# Fitting a minibinder to a lysine-rich face of a plant isomerase

Lysine, with its long hydrocarbon stem and positively charged tip, was the signature residue of this site. It recurred along the strands of the target, a peptidylprolyl isomerase from a flowering plant, offering a binder both nonpolar surface and charge.

Target sequence: MFLRYSLFVIFFLSLISLQGFAKKAGDVTELQIGVKYKPKTCEIRAHKGDKIKVHYRGKLTDGKVFDSSFERGDPFEFELGSGQVIKGWDQGLLGACVGEKRKLKIPAKLGYGEQGSPPTIPGGATLIFDTELMAINEKPAGGEEDGGDADEDGDDEL

Starting minibinder, 65 residues: EEFPEEETEEEFIERLRRMEEEYRPKQLGNMNPDFMRSIFRDYLEETGGNVDEAMRLLEESMKSV

Predicted structure:
Amino acid sequence: MFLRYSLFVIFFLSLISLQGFAKKAGDVTELQIGVKYKPKTCEIRAHKGDKIKVHYRGKLTDGKVFDSSFERGDPFEFELGSGQVIKGWDQGLLGACVGEKRKLKIPAKLGYGEQGSPPTIPGGATLIFDTELMAINEKPAGGEEDGGDADEDGDDEL
Amino acid sequence: EEFPEEETEEEFIERLRRMEEEYRPKQLGNMNPDFMRSIFRDYLEETGGNVDEAMRLLEESMKSV
């Protein structure tokens, strides 16, 4: 009983330290990950070292879009967990399967930090991304198997 | 438009808090109510203002995590 309280106190002190960095309403101190859509088949998941292709739209907390791959038509490709992208992406896209849509709310410490990326992203900015995982190691949703989305849904027409 | 017509803001936040507690054992971390509300707003826009469908999608999202 005595030791249990000590462990709880240490755990709470860690949480309090993290929360002490939240400065503004709407900011977060921890990465927030929301799975907005997960396909029925989710056996192959993105791991550190995988090359993944992601469609995304990035916004500031005021709703201003600062970047989007959807308008370019090509998803962005990077090696997950390698530091090629901001830490919030490397952490927030782990375990996603092809076709999965995630919303990420990324504190500045996992984004562009106190310096930001002027002129588009101010220092200390919380970032909001809508993402869709398009491929893992060049394998798109449903892959090469007959379970392809277009055949089963028939949504090409409608 | 910000909130379901049948629920007040406080009732909606409480419902989100309950959902988080029920699904908290999953490893994707905690979602705070403001973040869940932002996901609900996304669904509301995607469904053309259909509150019931947006809420259903949010509940499915919480189960997927």

All structures and effects on binding were computed rather than measured, each outcome reflecting how a model judged the predicted interface. Below, target residues are labelled as such, and all others belong to the binder.

## 1. Phe40 to Tyr, Tyr43 to Gln

Both edits fell in helix 2. Phe40 had no steady target contact, while Tyr43 lay against target Lys36 and hydrogen-bonded to its backbone.

The candidate made a large predicted gain over the start, and both edits were carried forward. Gln43 kept the hydrogen bond without the packing, and Tyr40 found no lasting partner. The binder shifted, and Ser38 lost its hydrogen bonds to target Lys103. These contacts did not explain the gain.

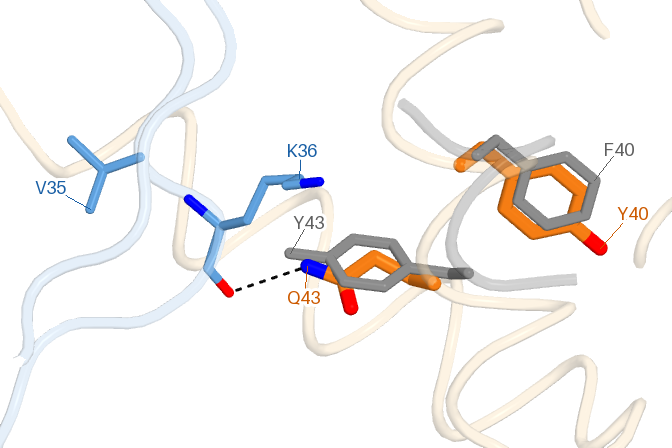
Phe40 to Tyr and Tyr43 to Gln, with old side chains gray, new ones orange, and target Val35 and Lys36 blue. Dashes in these pictures mark polar contacts in a single prediction; the text follows the consensus of the predictions, so the two can differ.

## 2. Asn32 to Ser, Pro33 to Ile, Phe35 to Arg

The loop residue Asn32 made a backbone hydrogen bond to target Gln32. In helix 2, Pro33 had no steady contact, while Phe35 rested on target Gln32, Ile33, Gly34, Lys103 and Lys105.

A large predicted loss against the best design so far followed, and the edits were dropped. The binder could not be placed reliably. Arginine may have been repelled by the lysines, though any of the edits could have contributed.

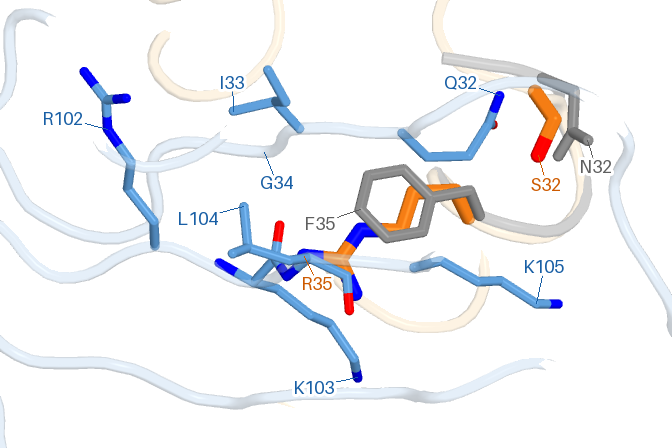
Phe35 to Arg and Asn32 to Ser, overlaid on the earlier pose near target Gln32, Lys103 and Lys105.

## 3. Asp42 to Ala

Asp42, in helix 2, packed against target Lys36 and formed salt bridges with it and target Lys103, despite the like charge of target Asp130 nearby.

This single edit caused a large predicted loss, so aspartate stayed. No dependable complex emerged. Alanine could form neither salt bridge, suggesting that attraction to the lysines had outweighed any repulsion.

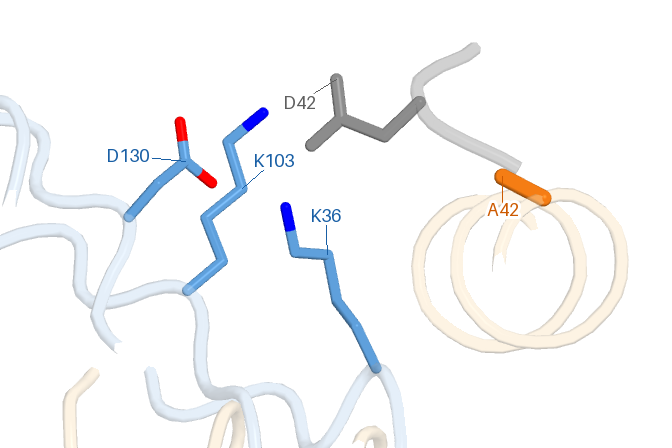
Asp42 to Ala on the earlier pose, with target Lys36, Lys103 and Asp130.

## 4. Asn30 to Ser, Met31 to Gln

In the loop before helix 2, Asn30 made a backbone hydrogen bond to target Gln32, and Met31 leaned on target Gly34.

The pair gave a predicted loss and was not kept. Ser30 preserved the backbone bond, but Gln31 only grazed target Gln32 and Ile33. Asp42 lost its salt bridge to target Lys36, and the Gln43 hydrogen bond moved to the backbone of target Val35. Replacing a greasy methionine may have loosened the fit, although neither edit was isolated.

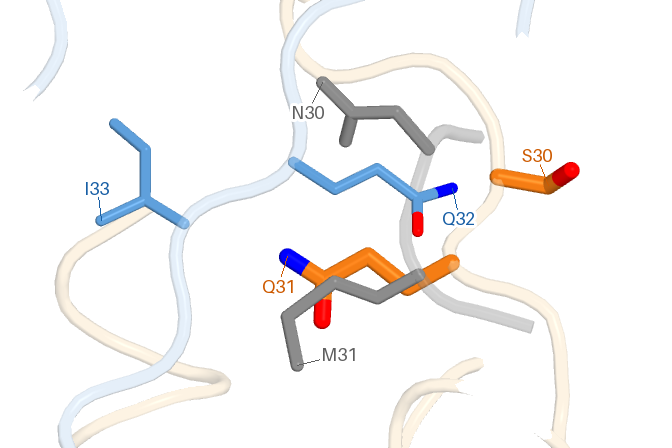
Asn30 to Ser and Met31 to Gln by target Gln32 and Ile33, with the old binder overlaid on the new pose.

## 5. Asn30 to Pro, Asn32 to Ser, Ser61 to Tyr

Both loop asparagines had backbone hydrogen bonds to target Gln32. Ser61, in helix 3, just brushed target Val35.

The edits were discarded after a large predicted loss that left the binder's position uncertain. Proline might have distorted the loop, or tyrosine might have crowded the target.

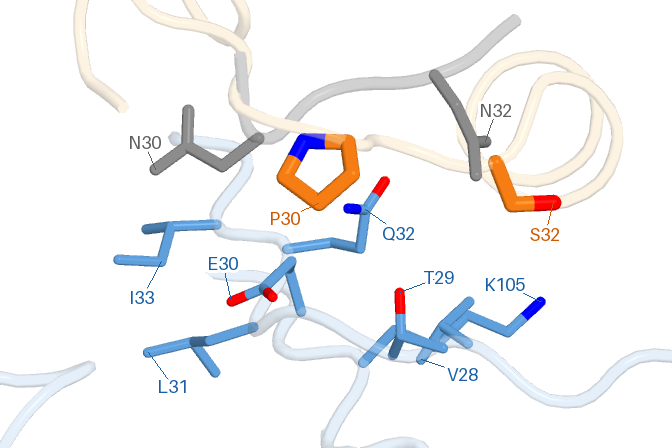
Asn30 to Pro and Asn32 to Ser on the earlier pose, beside target Leu31, Gln32 and Ile33.

## 6. Asn32 to Asp, Phe35 to Pro

Asn32 linked the loop backbone to target Gln32, and Phe35 covered the patch around target Gly34 and Lys103.

The predicted loss was large, and neither edit survived. With no trustworthy structure, the cause could only be inferred: proline removed the aromatic ring and may also have strained helix 2.

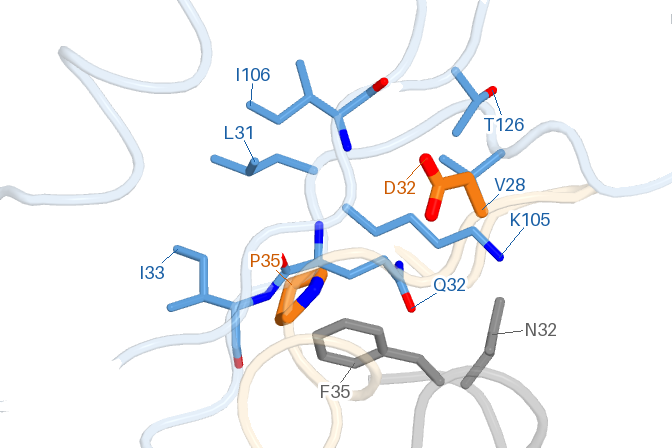
Phe35 to Pro and Asn32 to Asp on the earlier pose, near target Gln32, Ile33 and Lys105.

## 7. Asn30 to Leu

Only Asn30 changed, a loop residue whose backbone bonded to target Gln32.

Leucine brought a large predicted loss and was rejected. The model found no convincing placement. A backbone contact did not readily explain such sensitivity to the side chain; perhaps the loop's shape favored a small polar residue.

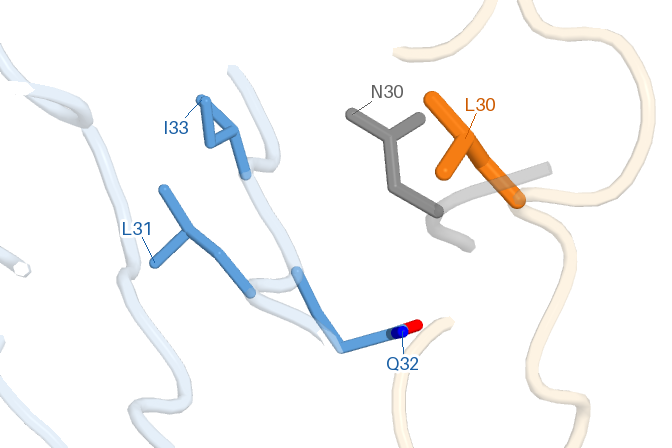
Asn30 to Leu, with target Leu31, Gln32 and Ile33.

## 8. Met31 to Pro, Ser38 to Asn, Ser61 to Asn

Met31 sat against target Gly34. Ser38 in helix 2 and Ser61 in helix 3 made only glancing contact with target Lys103 and Val35, respectively.

Together the edits produced a large predicted loss and were set aside. The binding arrangement became unclear. Proline plausibly cost the loop both packing and flexibility, but the asparagines could have shared responsibility.

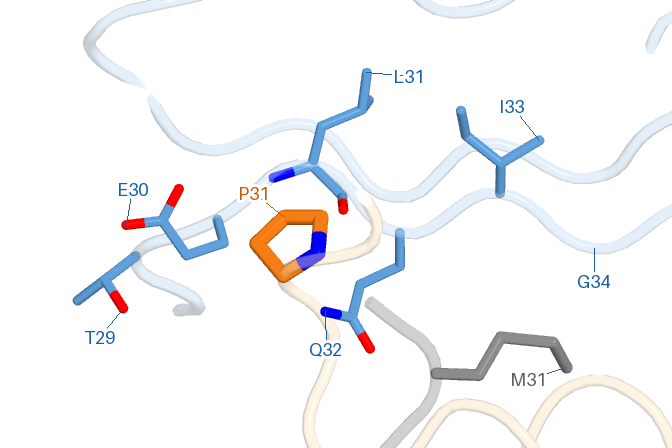
Met31 to Pro on the earlier pose, alongside target Gln32, Ile33 and Gly34.

## 9. Phe35 to Met, Asp42 to Glu

Phe35 spanned the target strands from Gly34 across to Lys105, and Asp42 paired with target Lys36 and Lys103. The edits preserved nonpolar character and negative charge, respectively.

The result was a large predicted loss, with no reliable complex, and both original residues stayed. Shape or reach may have mattered, since methionine lacked a flat ring and glutamate held its charge one carbon farther out.

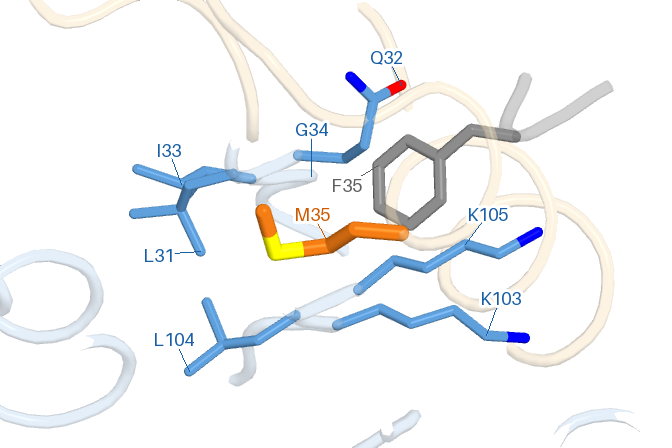
Phe35 to Met on the earlier pose, among target Gln32, Gly34, Lys103 and Lys105.

## 10. Phe35 to Glu

Here the only residue replaced was Phe35, whose ring lay on target Gln32, Ile33, Gly34, Lys103 and Lys105.

A large predicted loss ruled glutamate out, and the binder had no well-defined placement. Although a negative charge could in principle pair with lysine, this spot apparently needed a nonpolar surface against the strand backbone and lysine stems.

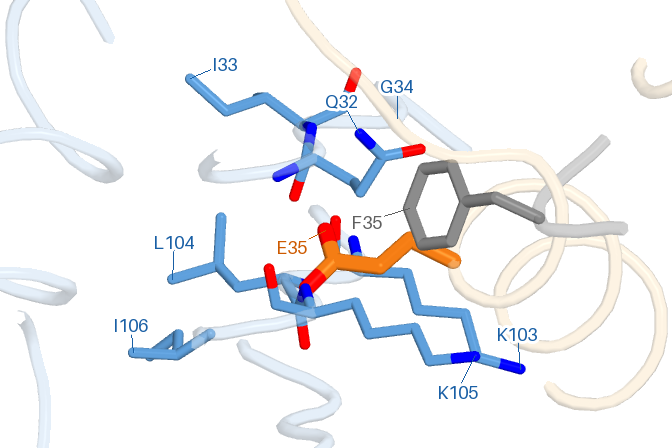
Phe35 to Glu on the earlier pose, with target Ile33, Gly34, Lys103 and Lys105.

## 11. Phe35 to Gln, Ser61 to Leu

A neutral amide replaced the ring lying over target Gly34 and its neighbors, while leucine replaced a serine that skimmed target Val35.

This candidate registered a large predicted loss and went no further. Its contacts could not be read with confidence. Losing the ring's packing was a likely cause, with leucine's part unknown.

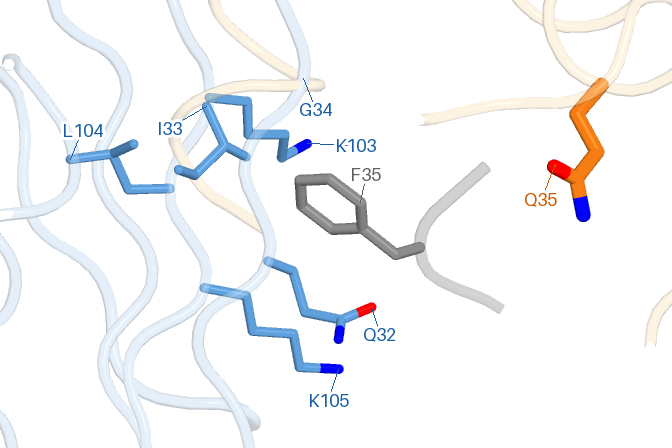
Phe35 to Gln on the earlier pose, near target Gln32, Gly34 and Lys103.

## 12. Asp42 to Thr, Gln43 to Lys

These helix 2 neighbors both engaged target Lys36. Asp42 formed salt bridges to it and to target Lys103, and Gln43 bonded to its backbone.

Changing them led to a large predicted loss and no credible binding mode, so neither edit was retained. Removing an acid and adding a base probably worked against this positively charged surface.

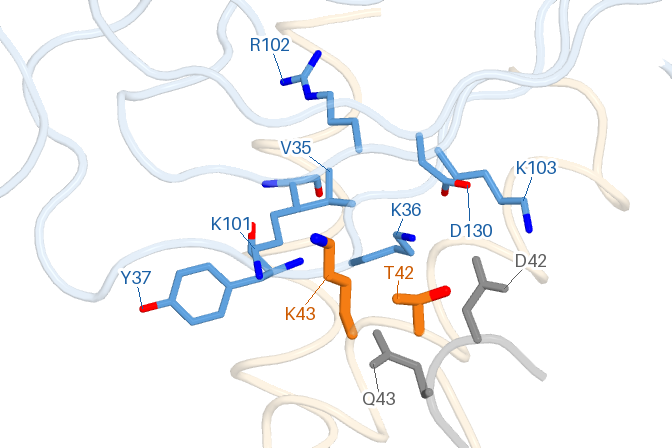
Asp42 to Thr and Gln43 to Lys on the earlier pose, with target Lys36, Lys103 and Asp130.

## 13. Ser38 to Gln, Ile39 to Tyr, Val65 to Met

In helix 2, Ser38 lightly touched target Lys103, and Ile39 nestled against target Lys36 and Lys103. Val65, at the chain's end, contacted target Ile33.

The best design so far stood, as the candidate showed a large predicted loss and could not be positioned with confidence. Every replacement was bigger, so crowding was possible, though its source could not be assigned.

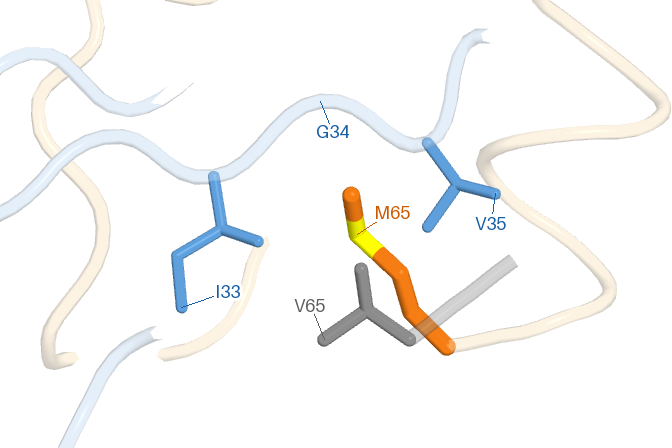
Val65 to Met on the earlier pose, beside target Ile33, Gly34 and Val35.

## 14. Gln43 to Tyr

Gln43 hydrogen-bonded to the backbone of target Lys36. The edit restored the starting residue while leaving Tyr40 in place.

It yielded a predicted gain and became part of the best design so far. Tyr43 kept the bond and also packed against target Lys36, probably the source of its advantage. Ser38 gained a hydrogen bond to target Lys103, as did the Val65 backbone to target Lys38.

This design differed from the start only at position 40, so the first candidate's gain could be traced to Tyr40. Lacking steady target contact, it may have acted through the binder's own fold.

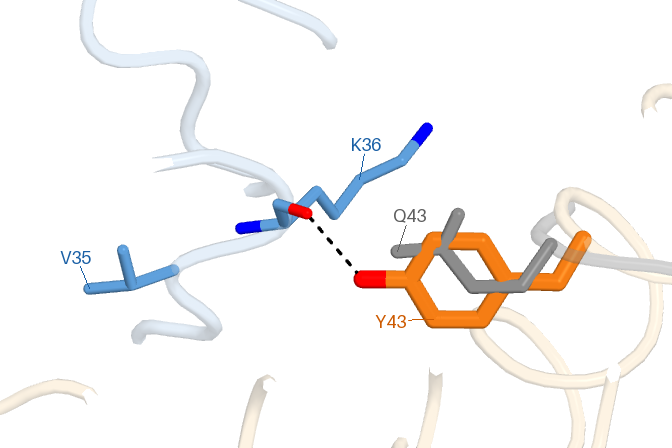
Gln43 to Tyr, with target Val35 and Lys36.

## 15. Leu28 to Met, Phe35 to Arg, Tyr43 to Val

The loop residue Leu28 rested on target Ile33, Phe35 covered the adjoining strand patch, and Tyr43 held target Lys36 through packing and a hydrogen bond.

The combination was abandoned after a large predicted loss. No clear interface was modelled, plausibly because both aromatic rings were gone and a positive charge had been placed among lysines.

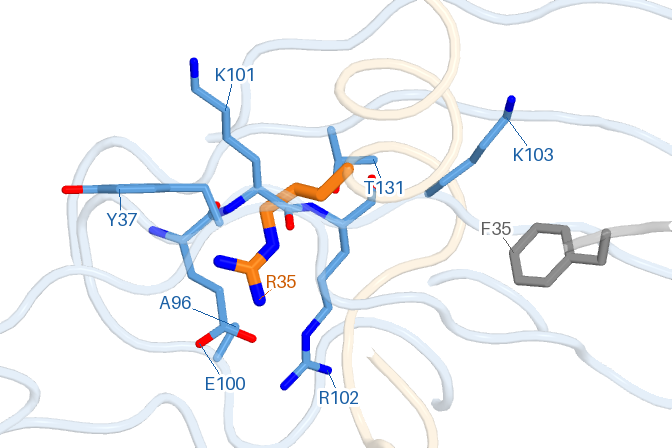
Phe35 to Arg on the earlier pose, with target Lys101, Arg102 and Lys103.

## 16. Leu28 to Phe, Asn30 to Ser, Asn32 to Ser

All the edits lay in the loop, where Leu28 touched target Ile33 and both asparagines made backbone hydrogen bonds to target Gln32.

A predicted gain made this the best design so far. Ser32 kept the backbone bond and added a side-chain hydrogen bond to target Gln32, which Ser30 now scarcely reached. Phe28 had no persistent contact. Elsewhere, Phe35 extended its packing to target Leu104 and Ser64 bonded to target Lys38, while Ser38 lost its bond to target Lys103.

The new Ser32 bond may have helped, but no edit could be credited alone. Both serines had appeared in losing candidates, a reminder that a combination's result need not apply to each member.

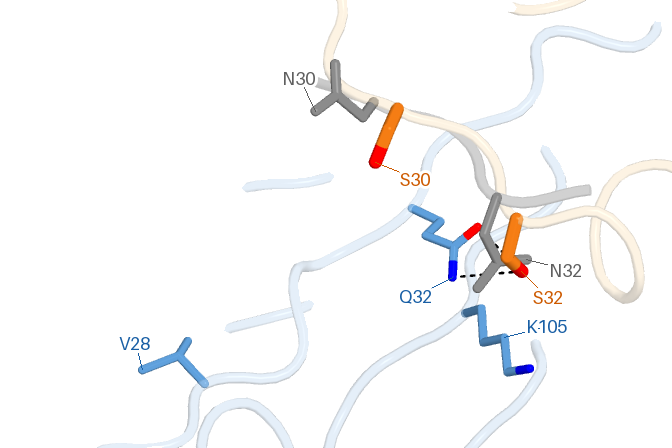
Asn30 to Ser and Asn32 to Ser, with target Val28, Gln32 and Lys105.

## 17. Tyr43 to Trp

Tyr43 lay along target Lys36 and hydrogen-bonded to its backbone. Tryptophan offered a broader ring system without a hydroxyl.

The exchange gave a large predicted loss, so tyrosine remained. Trp43 packed against target Lys36 and Tyr37 but lacked the hydrogen bond. Also gone were the bonds from Arg24 to target Ile33, and from Ser64 and Val65 to target Lys38. Extra surface apparently could not make up for these polar contacts.

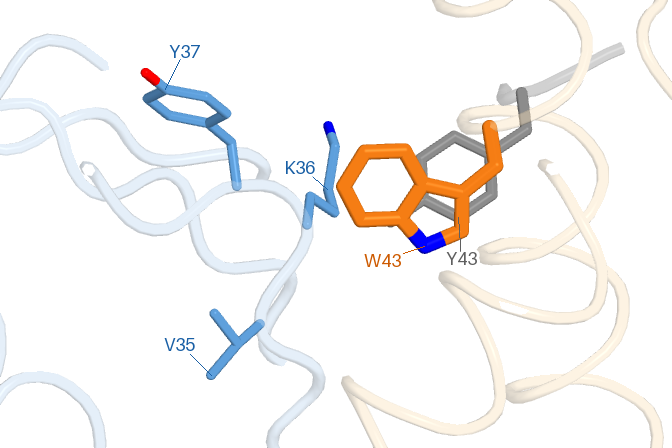
Tyr43 to Trp, with target Val35, Lys36 and Tyr37.

## 18. Phe35 to Ile, Ile39 to Ser, Ser64 to Ala

Phe35 covered its strand patch, now including target Leu104, and Ile39 leaned on target Lys103. In the tail, Ser64 touched target Val35 and hydrogen-bonded to target Lys38.

These edits ended in a large predicted loss and were not adopted. The complex was too uncertain to interpret, but the smaller side chains probably gave up packing, and alanine had no hydroxyl to offer.

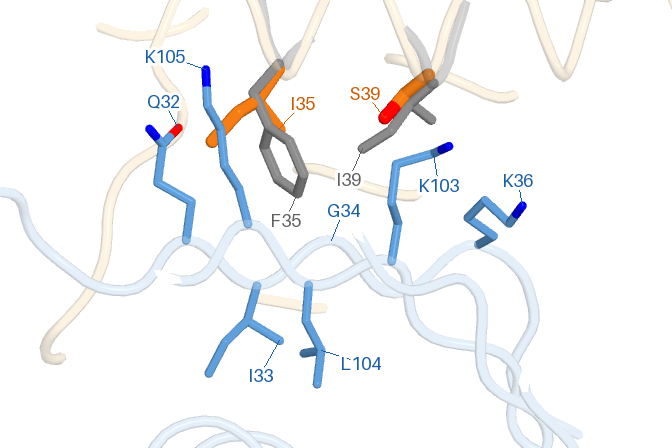
Phe35 to Ile and Ile39 to Ser on the earlier pose, with target Gly34, Lys36, Lys103 and Leu104.

## The resulting design and the target's preferences

Candidate 16 was the best overall, a large predicted gain over the start with a confidently modelled interface. It carried Leu28 to Phe, Asn30 to Ser, Asn32 to Ser and Phe40 to Tyr.

Final sequence: EEFPEEETEEEFIERLRRMEEEYRPKQFGSMSPDFMRSIYRDYLEETGGNVDEAMRLLEESMKSV

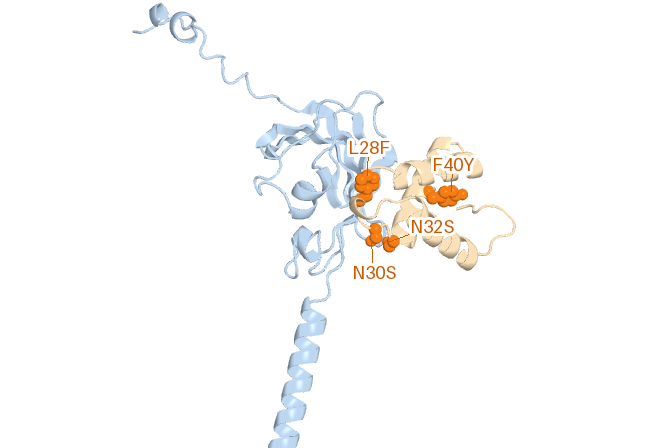
The whole final complex, with the target pale blue, the binder pale orange, and side chains that differ from the start as orange spheres.

The predictions favored an interface carried by helix 2: a flat, nonpolar Phe35 across the strands, a short, acidic Asp42 between target Lys36 and Lys103, and Tyr43 for both packing and hydrogen bonding at target Lys36. Ser38 and Ile39 lay against target Lys103, and Asp34 formed a salt bridge with target Lys105, though none of these three was tested alone.

Around that core, the predictions favored Tyr40 and small polar residues at loop positions 30 and 32. Hydrogen bonds completed the modelled interface, from Arg24 and Ser61 to the target backbone and from the tail to target Lys38.

The predictions argued against glutamate at 35, alanine at 42, tryptophan at 43 and leucine at 30, each tested singly. With less certainty, because the edits came in groups, they also disfavored every other replacement tried for Phe35 or Asp42, prolines in the contacting loop, and added positive charge facing the target's lysines.